Engineer: A tyrosine at the end of a helix, with a glutamate beside it, marks our site on a helix-turn-helix transcriptional regulator from Paraburkholderia nemoris.

The target sequence is: MSGSKRAVNRALMYEHTRSYVRSNLQEGGLSPEGVIESPGLSRSTIYRLFEHDGGLGAYIRQLRLRAAADDLVRFPKTAIKDIGYSVGFNSASHFTRAFRDAYEITPQELRLNSYRYLHAEQR

The starting design, an 83-residue minibinder, is: MTRRRRLFRRYRRFVRRLKRRLRRSGGKSKRRKLSERIFRAVALFAAYNSGSISDEQFAAALAALEADADDDDDDDDDDDRAA

Computed backbone of the complex, before any changes:
């Protein structure tokens, strides 16, 4: 029972930490230290919880890129650089490179593929 | 090499293949299918990278997308998705 309770508590901590990060993506206070303060986690525990993600910083980046992918489709007339800024990147070139490194396509390519899908439906 | 890196390489190879097919495709129906598959692959990988699904769930879903894309390459004249 105690080992099972520890596993449940770890799962809850992981999920709460993920939820906190998702809710605060746009804030300047999003840092490992801010995350640790909230649920009473240690640095070593955060490293273990996010090891599969490549670290908390990598997780934050992937959430920002996920939000950008959604926004590229939802707001097709918004400039790609402005999508990057809105999800927390501080340079357009950093955003484009991070997006391509993560997804193997550029933000422009993703948007174009979503447009082809929608235009094929119309025409 | 780690399982995560291996799965990323497989994903990259698949997306590159779809992009090549899209460049070669002239038909609107085939281009729409390819664009949808690229979009779904990216969405699937985004879920994997954000921690929403496991290595095994991602591998299984990617395999399904790969199989569907292979059938599409052979089924140009028999498109059951046209309905």

Analyst: That tyrosine is the target's Y103, and its neighbour is E104. Every structure and outcome here comes from a model's prediction, with nothing measured experimentally.

Engineer: The first swap is N49Y, in the binder's second helix, where asparagine rests against target Q62. Would you call the mutant a stronger or weaker predicted binder?

Analyst: Neither; it is comparable. Tyrosine keeps Q62 and reaches target L65, A102 and Y103, but the broader contact brings no evident benefit. The starting design stays.

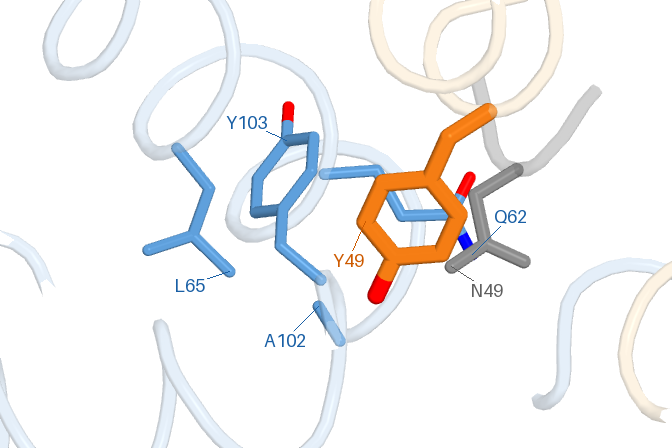
N49Y with target Q62, L65, A102 and Y103; close-ups show old side chains in gray, new ones in orange and target residues in blue. Throughout, dashed lines are the polar contacts of just the one model drawn; the text follows the consensus of the predictions, so the two can differ.

Engineer: Binder I38, in the same helix, lies against target I105 and N113. What verdict would you give I38H?

Analyst: Unfavourable; predicted binding drops sharply, with no reliable placement for the binder. A polar ring probably fits poorly where a branched hydrocarbon meets I105. We keep isoleucine.

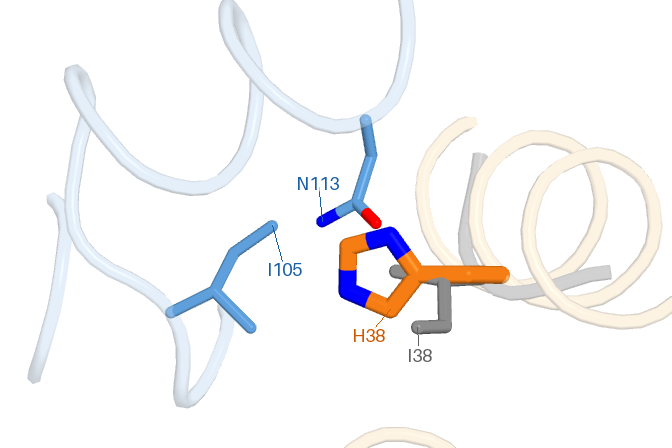
I38H overlaid on the earlier pose, with target I105 and N113.

Engineer: Binder R32, earlier in that helix, touches target A120. Is the interaction likely to be reinforced by R32E?

Analyst: No, it is likely left as is. Glutamate makes no lasting contact, suggesting that neither the positive charge nor the touch on A120 matters much. The swap isn't kept.

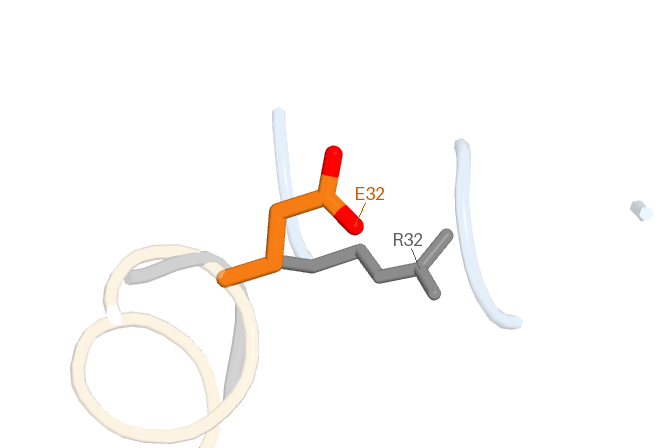
R32E, with the old binder overlaid on the new pose and no target residue near enough to draw.

Engineer: In the first helix, binder Y11 leans on target Y103 and hydrogen-bonds to its backbone. Is complex formation favoured or disfavoured by Y11W?

Analyst: Strongly disfavoured in the prediction, which finds no dependable pose. Tryptophan is bulkier and lacks the hydroxyl, so it probably cannot reproduce that bond and fit. Tyrosine stays.

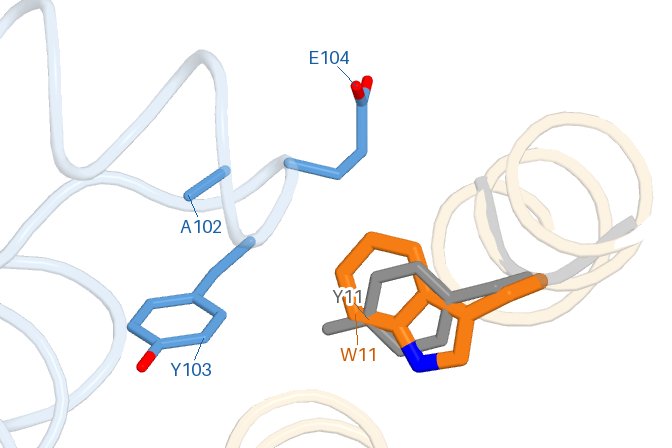
Y11W overlaid on the earlier pose, with target A102, Y103 and E104.

Engineer: Binder R4, near the start of that helix, only grazes target H52 and D53. Is predicted binding lost with R4T?

Analyst: Yes, it declines steeply, and the pose becomes uncertain. Such faint contacts don't explain that, though attraction to D53 or arginine's greater preference for helices might contribute. Arginine stays.

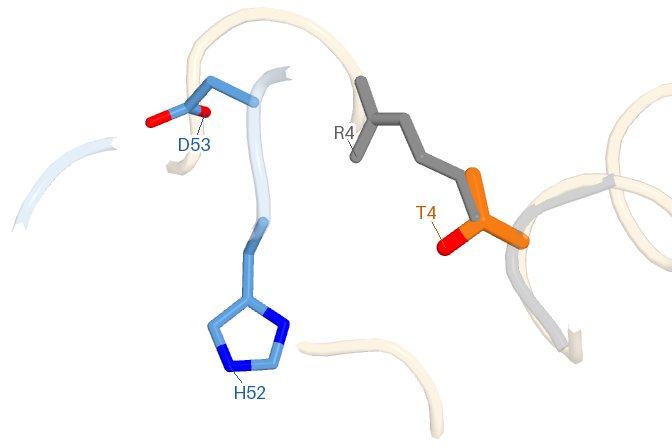
R4T overlaid on the earlier pose, with target H52 and D53.

Engineer: Binder R12, also in the first helix, lies along target E104 and forms a salt bridge with it. Does R12I make a stronger or weaker binder?

Analyst: Much weaker, by prediction, with no trustworthy pose. Isoleucine offers the glutamate neither a positive charge nor a long, flexible arm, which may account for it. We keep arginine.

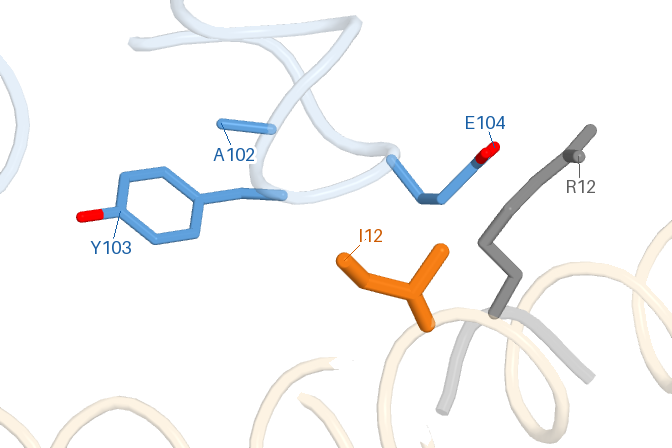
R12I with target A102, Y103 and E104.

Engineer: In the second helix, binder S35 hydrogen-bonds to target N113 and touches both it and R116. What is the verdict on S35A?

Analyst: Unfavourable; computed binding falls a long way, and the binder has no settled position. Alanine removes only the hydroxyl, pointing to that hydrogen bond as important. Serine stays.

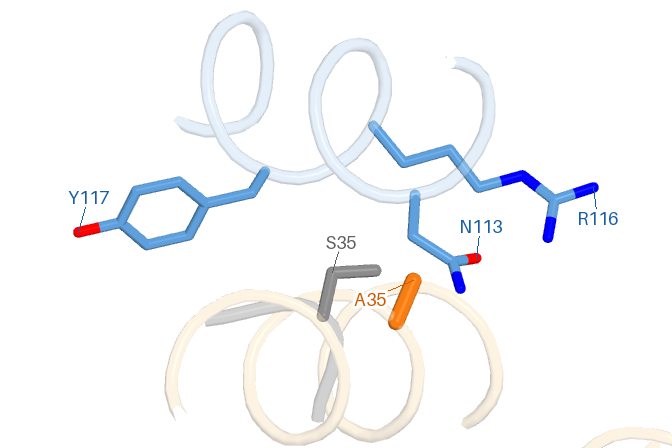
S35A with target N113, R116 and Y117.

Engineer: One turn along, binder F39 sits against target V73 and L110. Is F39Y likely to reinforce the interaction?

Analyst: Yes, it is likely reinforced. Tyrosine keeps both contacts and adds target S114 and Y117. Its ring probably serves the hydrophobic patch while its hydroxyl suits the more polar rim. This becomes the best design so far.

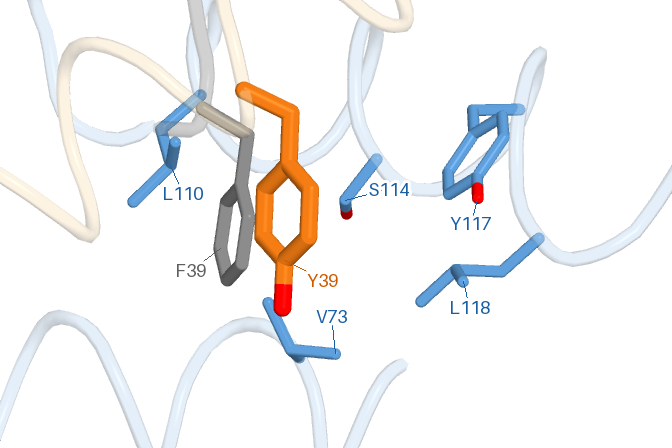
F39Y with target V73, L110, S114, Y117 and L118.

Engineer: Binder R31, in the second helix, sits close to another positive charge, target R116. Does R31K favour or disfavour the complex?

Analyst: Neither; predicted formation is about the same. Lysine leaves a positive charge near R116, so any repulsion presumably persists. The swap isn't carried forward.

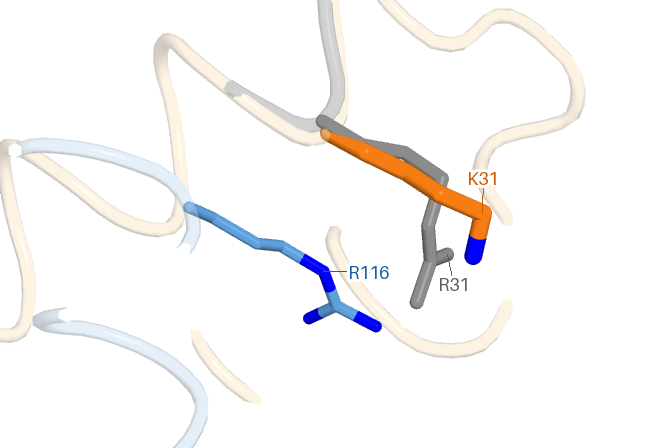
R31K with target R116.

Engineer: Next, F8L, S35L and S50G come together. Binder F8, in the first helix, brushes target D101 and A102. S35 bonds to target N113, and S50, ending the second helix, touches and hydrogen-bonds to target R66. Is predicted binding lost?

Analyst: Yes, heavily, and no convincing pose remains. Two bonding hydroxyls disappear, and glycine may loosen the helix. That fits the S35A result, but no single swap can be blamed. None is kept.

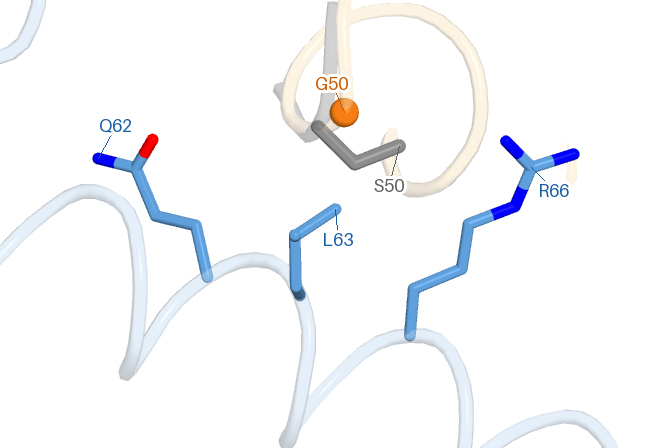
S50G overlaid on the earlier pose, with target Q62, L63 and R66.

Engineer: Back at binder N49, against target Q62, does N49Q give a stronger or weaker binder?

Analyst: A far weaker one, in the model. Glutamine only skims target Q62, A102 and Y103. The contacts don't explain so large a fall, and size alone seems unlikely, since tyrosine is tolerated in the starting design. The swap is dropped.

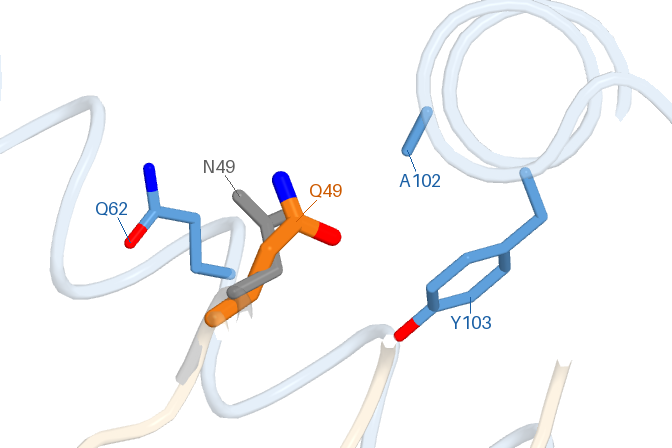
N49Q with target Q62, A102 and Y103.

Engineer: Binder Y39 spans target V73, L110, S114 and Y117. What verdict would you give Y39Q?

Analyst: Unfavourable; predicted binding plunges, leaving the pose in doubt. Both phenylalanine and tyrosine hold this patch, so the aromatic ring probably supplies packing that a polar amide cannot. Tyrosine stays.

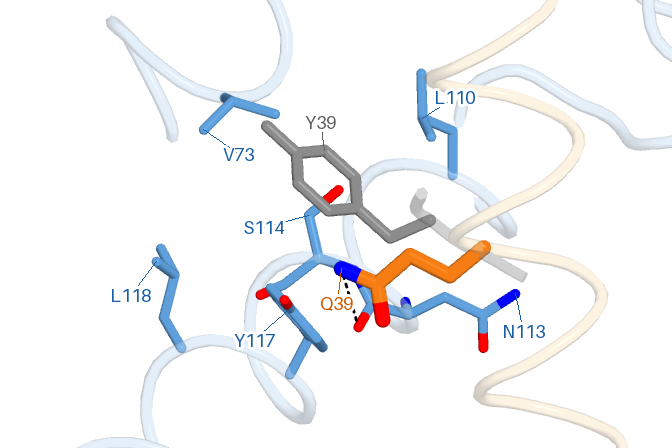
Y39Q with target V73, L110, N113, S114, Y117 and L118.

Engineer: Binder S50 has its contact and hydrogen bond with target R66. Is the interaction likely to be reinforced by S50T?

Analyst: Yes, the prediction improves. Threonine retains the bond and also meets target Q62 and L63. Its extra methyl plausibly fills space without sacrificing the hydroxyl. This is now the best design so far.

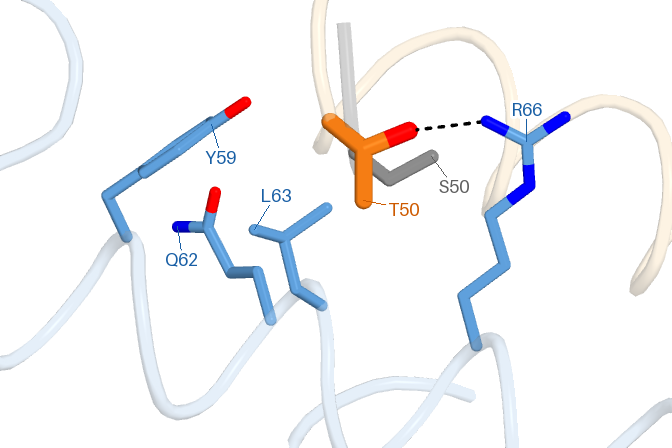
S50T with target Y59, Q62, L63 and R66.

Engineer: Binder L22, in the first helix, makes only glancing contact with target N113. Is complex formation favoured or disfavoured by L22Y?

Analyst: Neither, as modelled. Tyrosine merely brushes target N113 and R116, so the position seems too peripheral for a larger ring to help. Leucine stays.

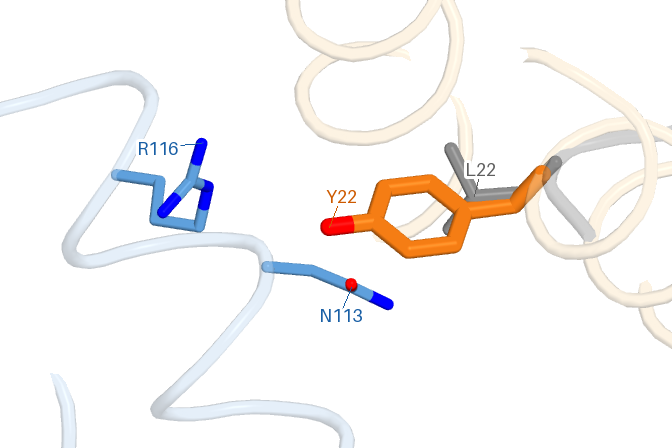
L22Y with target N113 and R116.

Engineer: In the loop after the second helix, binder S52 hydrogen-bonds to target R66. Is predicted binding lost with S52W?

Analyst: No, it's preserved. Tryptophan gives up the bond but lies against target R22 and R66. Elsewhere, binder S35 gains contact with target R116, and binder I38 with target I105 and N113, while binder Y39 loses target V73. These changes may roughly cancel. Serine stays.

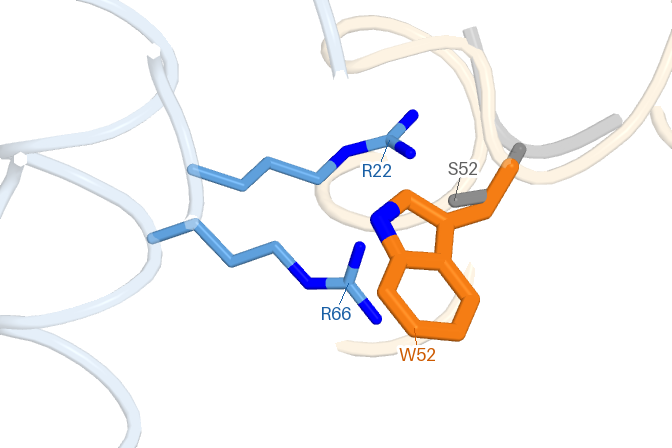
S52W with target R22 and R66.

Engineer: Now take A43F, N49K and G51R together. In the second helix, binder A43 has no consistent contact and N49 touches target Q62. Binder G51, in the loop, just reaches target R18. Is the mutant stronger or weaker?

Analyst: Stronger, by prediction. F43 nestles against target A69, D70, V73 and L110, while K49 keeps Q62. R51 lies along R18 and forms a salt bridge with target D53. Binder S35 also gains a hydrogen bond and packing with target R116, and binder I38 meets target N113. Filling vacant space and pairing charges could both help, but their shares can't be separated. All three enter the best design so far.

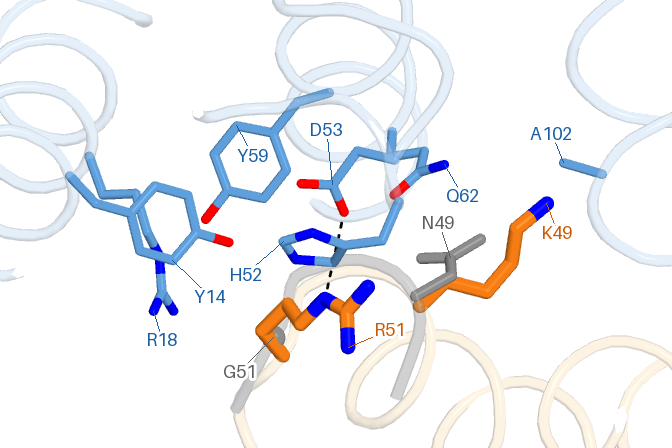
G51R and N49K with target Y14, R18, H52, D53, Y59, Q62 and A102.

Engineer: Binder V15, in the first helix, rests on target E104. What is your verdict on V15M?

Analyst: Neutral; computed binding is flat. Methionine still touches E104. Binder K49 gains a hydrogen bond to the backbone of target A102, but binder K19 and V42 lose target I105, perhaps an even trade. Valine stays.

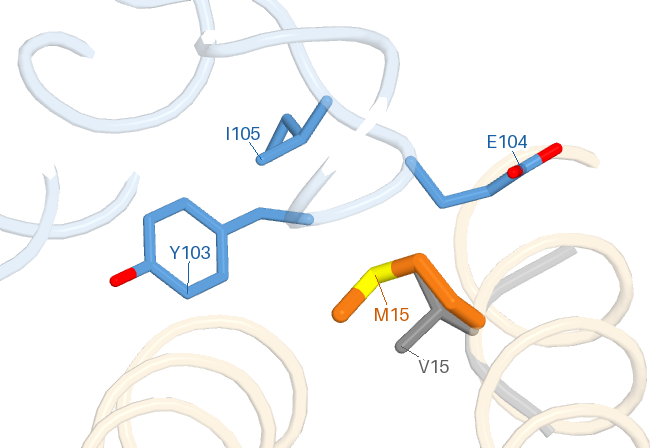
V15M with target Y103, E104 and I105.

Engineer: Consider I38V, K49L and R51I together. Binder I38 touches target N113, K49 touches target Q62, and R51 meets target R18 and pairs with D53. Is the interaction likely to be reinforced?

Analyst: No, it is likely left as is. V38 keeps N113, and L49 keeps Q62 while adding target Y103. I51 loses the salt bridge but packs against target R18, D53 and Y59, with a backbone hydrogen bond to R18. Binder S35 loses its bond to target R116. The salt bridge looks replaceable in this combination, possibly offset by the new contacts. None of these swaps is kept.

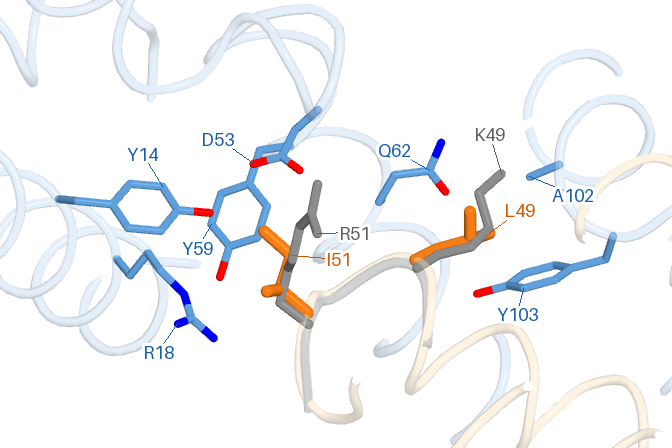
R51I and K49L with target Y14, R18, D53, Y59, Q62, A102 and Y103.

Engineer: Which design is best overall?

Analyst: The one carrying F39Y, A43F, N49K, S50T and G51R. It is predicted to bind far better than the start, with a confidently modelled interface.

Its sequence is: MTRRRRLFRRYRRFVRRLKRRLRRSGGKSKRRKLSERIYRAVFLFAAYKTRSISDEQFAAALAALEADADDDDDDDDDDDRAA

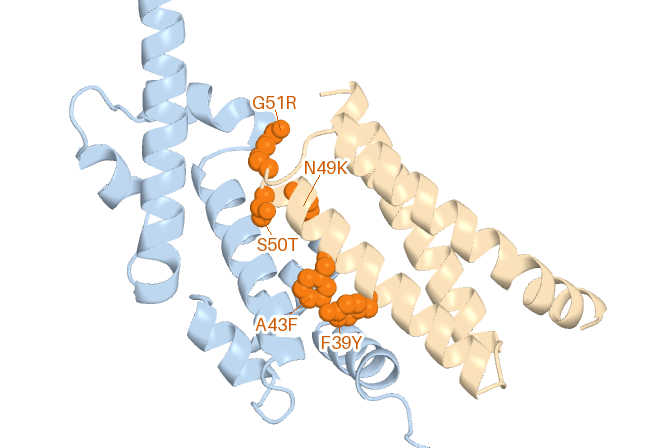
The final complex, with the target pale blue, the binder pale orange and side chains that differ from the start as orange spheres.

Engineer: What does this target want from a binder?

Analyst: On the binder's first helix, the predictions favour Y11 against target Y103 and its backbone, and long, positive side chains around target E104 and E109. R12 is sensitive to replacement, although in the final model it only packs on E104; binder R16 and K19 supply the salt bridges.

On the second helix, they favour small hydroxyl-bearing residues for hydrogen bonds: S35 for target N113 and R116, and T50 for target R66. Between these, they favour an aliphatic residue at 38 and an aromatic at 39, preferably tyrosine, near target V73 and Y117. Binder V42 and A46 flank target Y103. F43 beside target V73 and L110, and R51 near target D53, are supported only as a group with K49.

The predictions argue against tryptophan at binder position 11, isoleucine at 12, histidine at 38, glutamine at 39 or 49, and removing the hydroxyl at 35. They also disfavour threonine at 4, despite that position's faint contacts. Swaps at 15, 22, 31, 32 and 52 change little, and touching more target residues does not by itself improve predicted binding.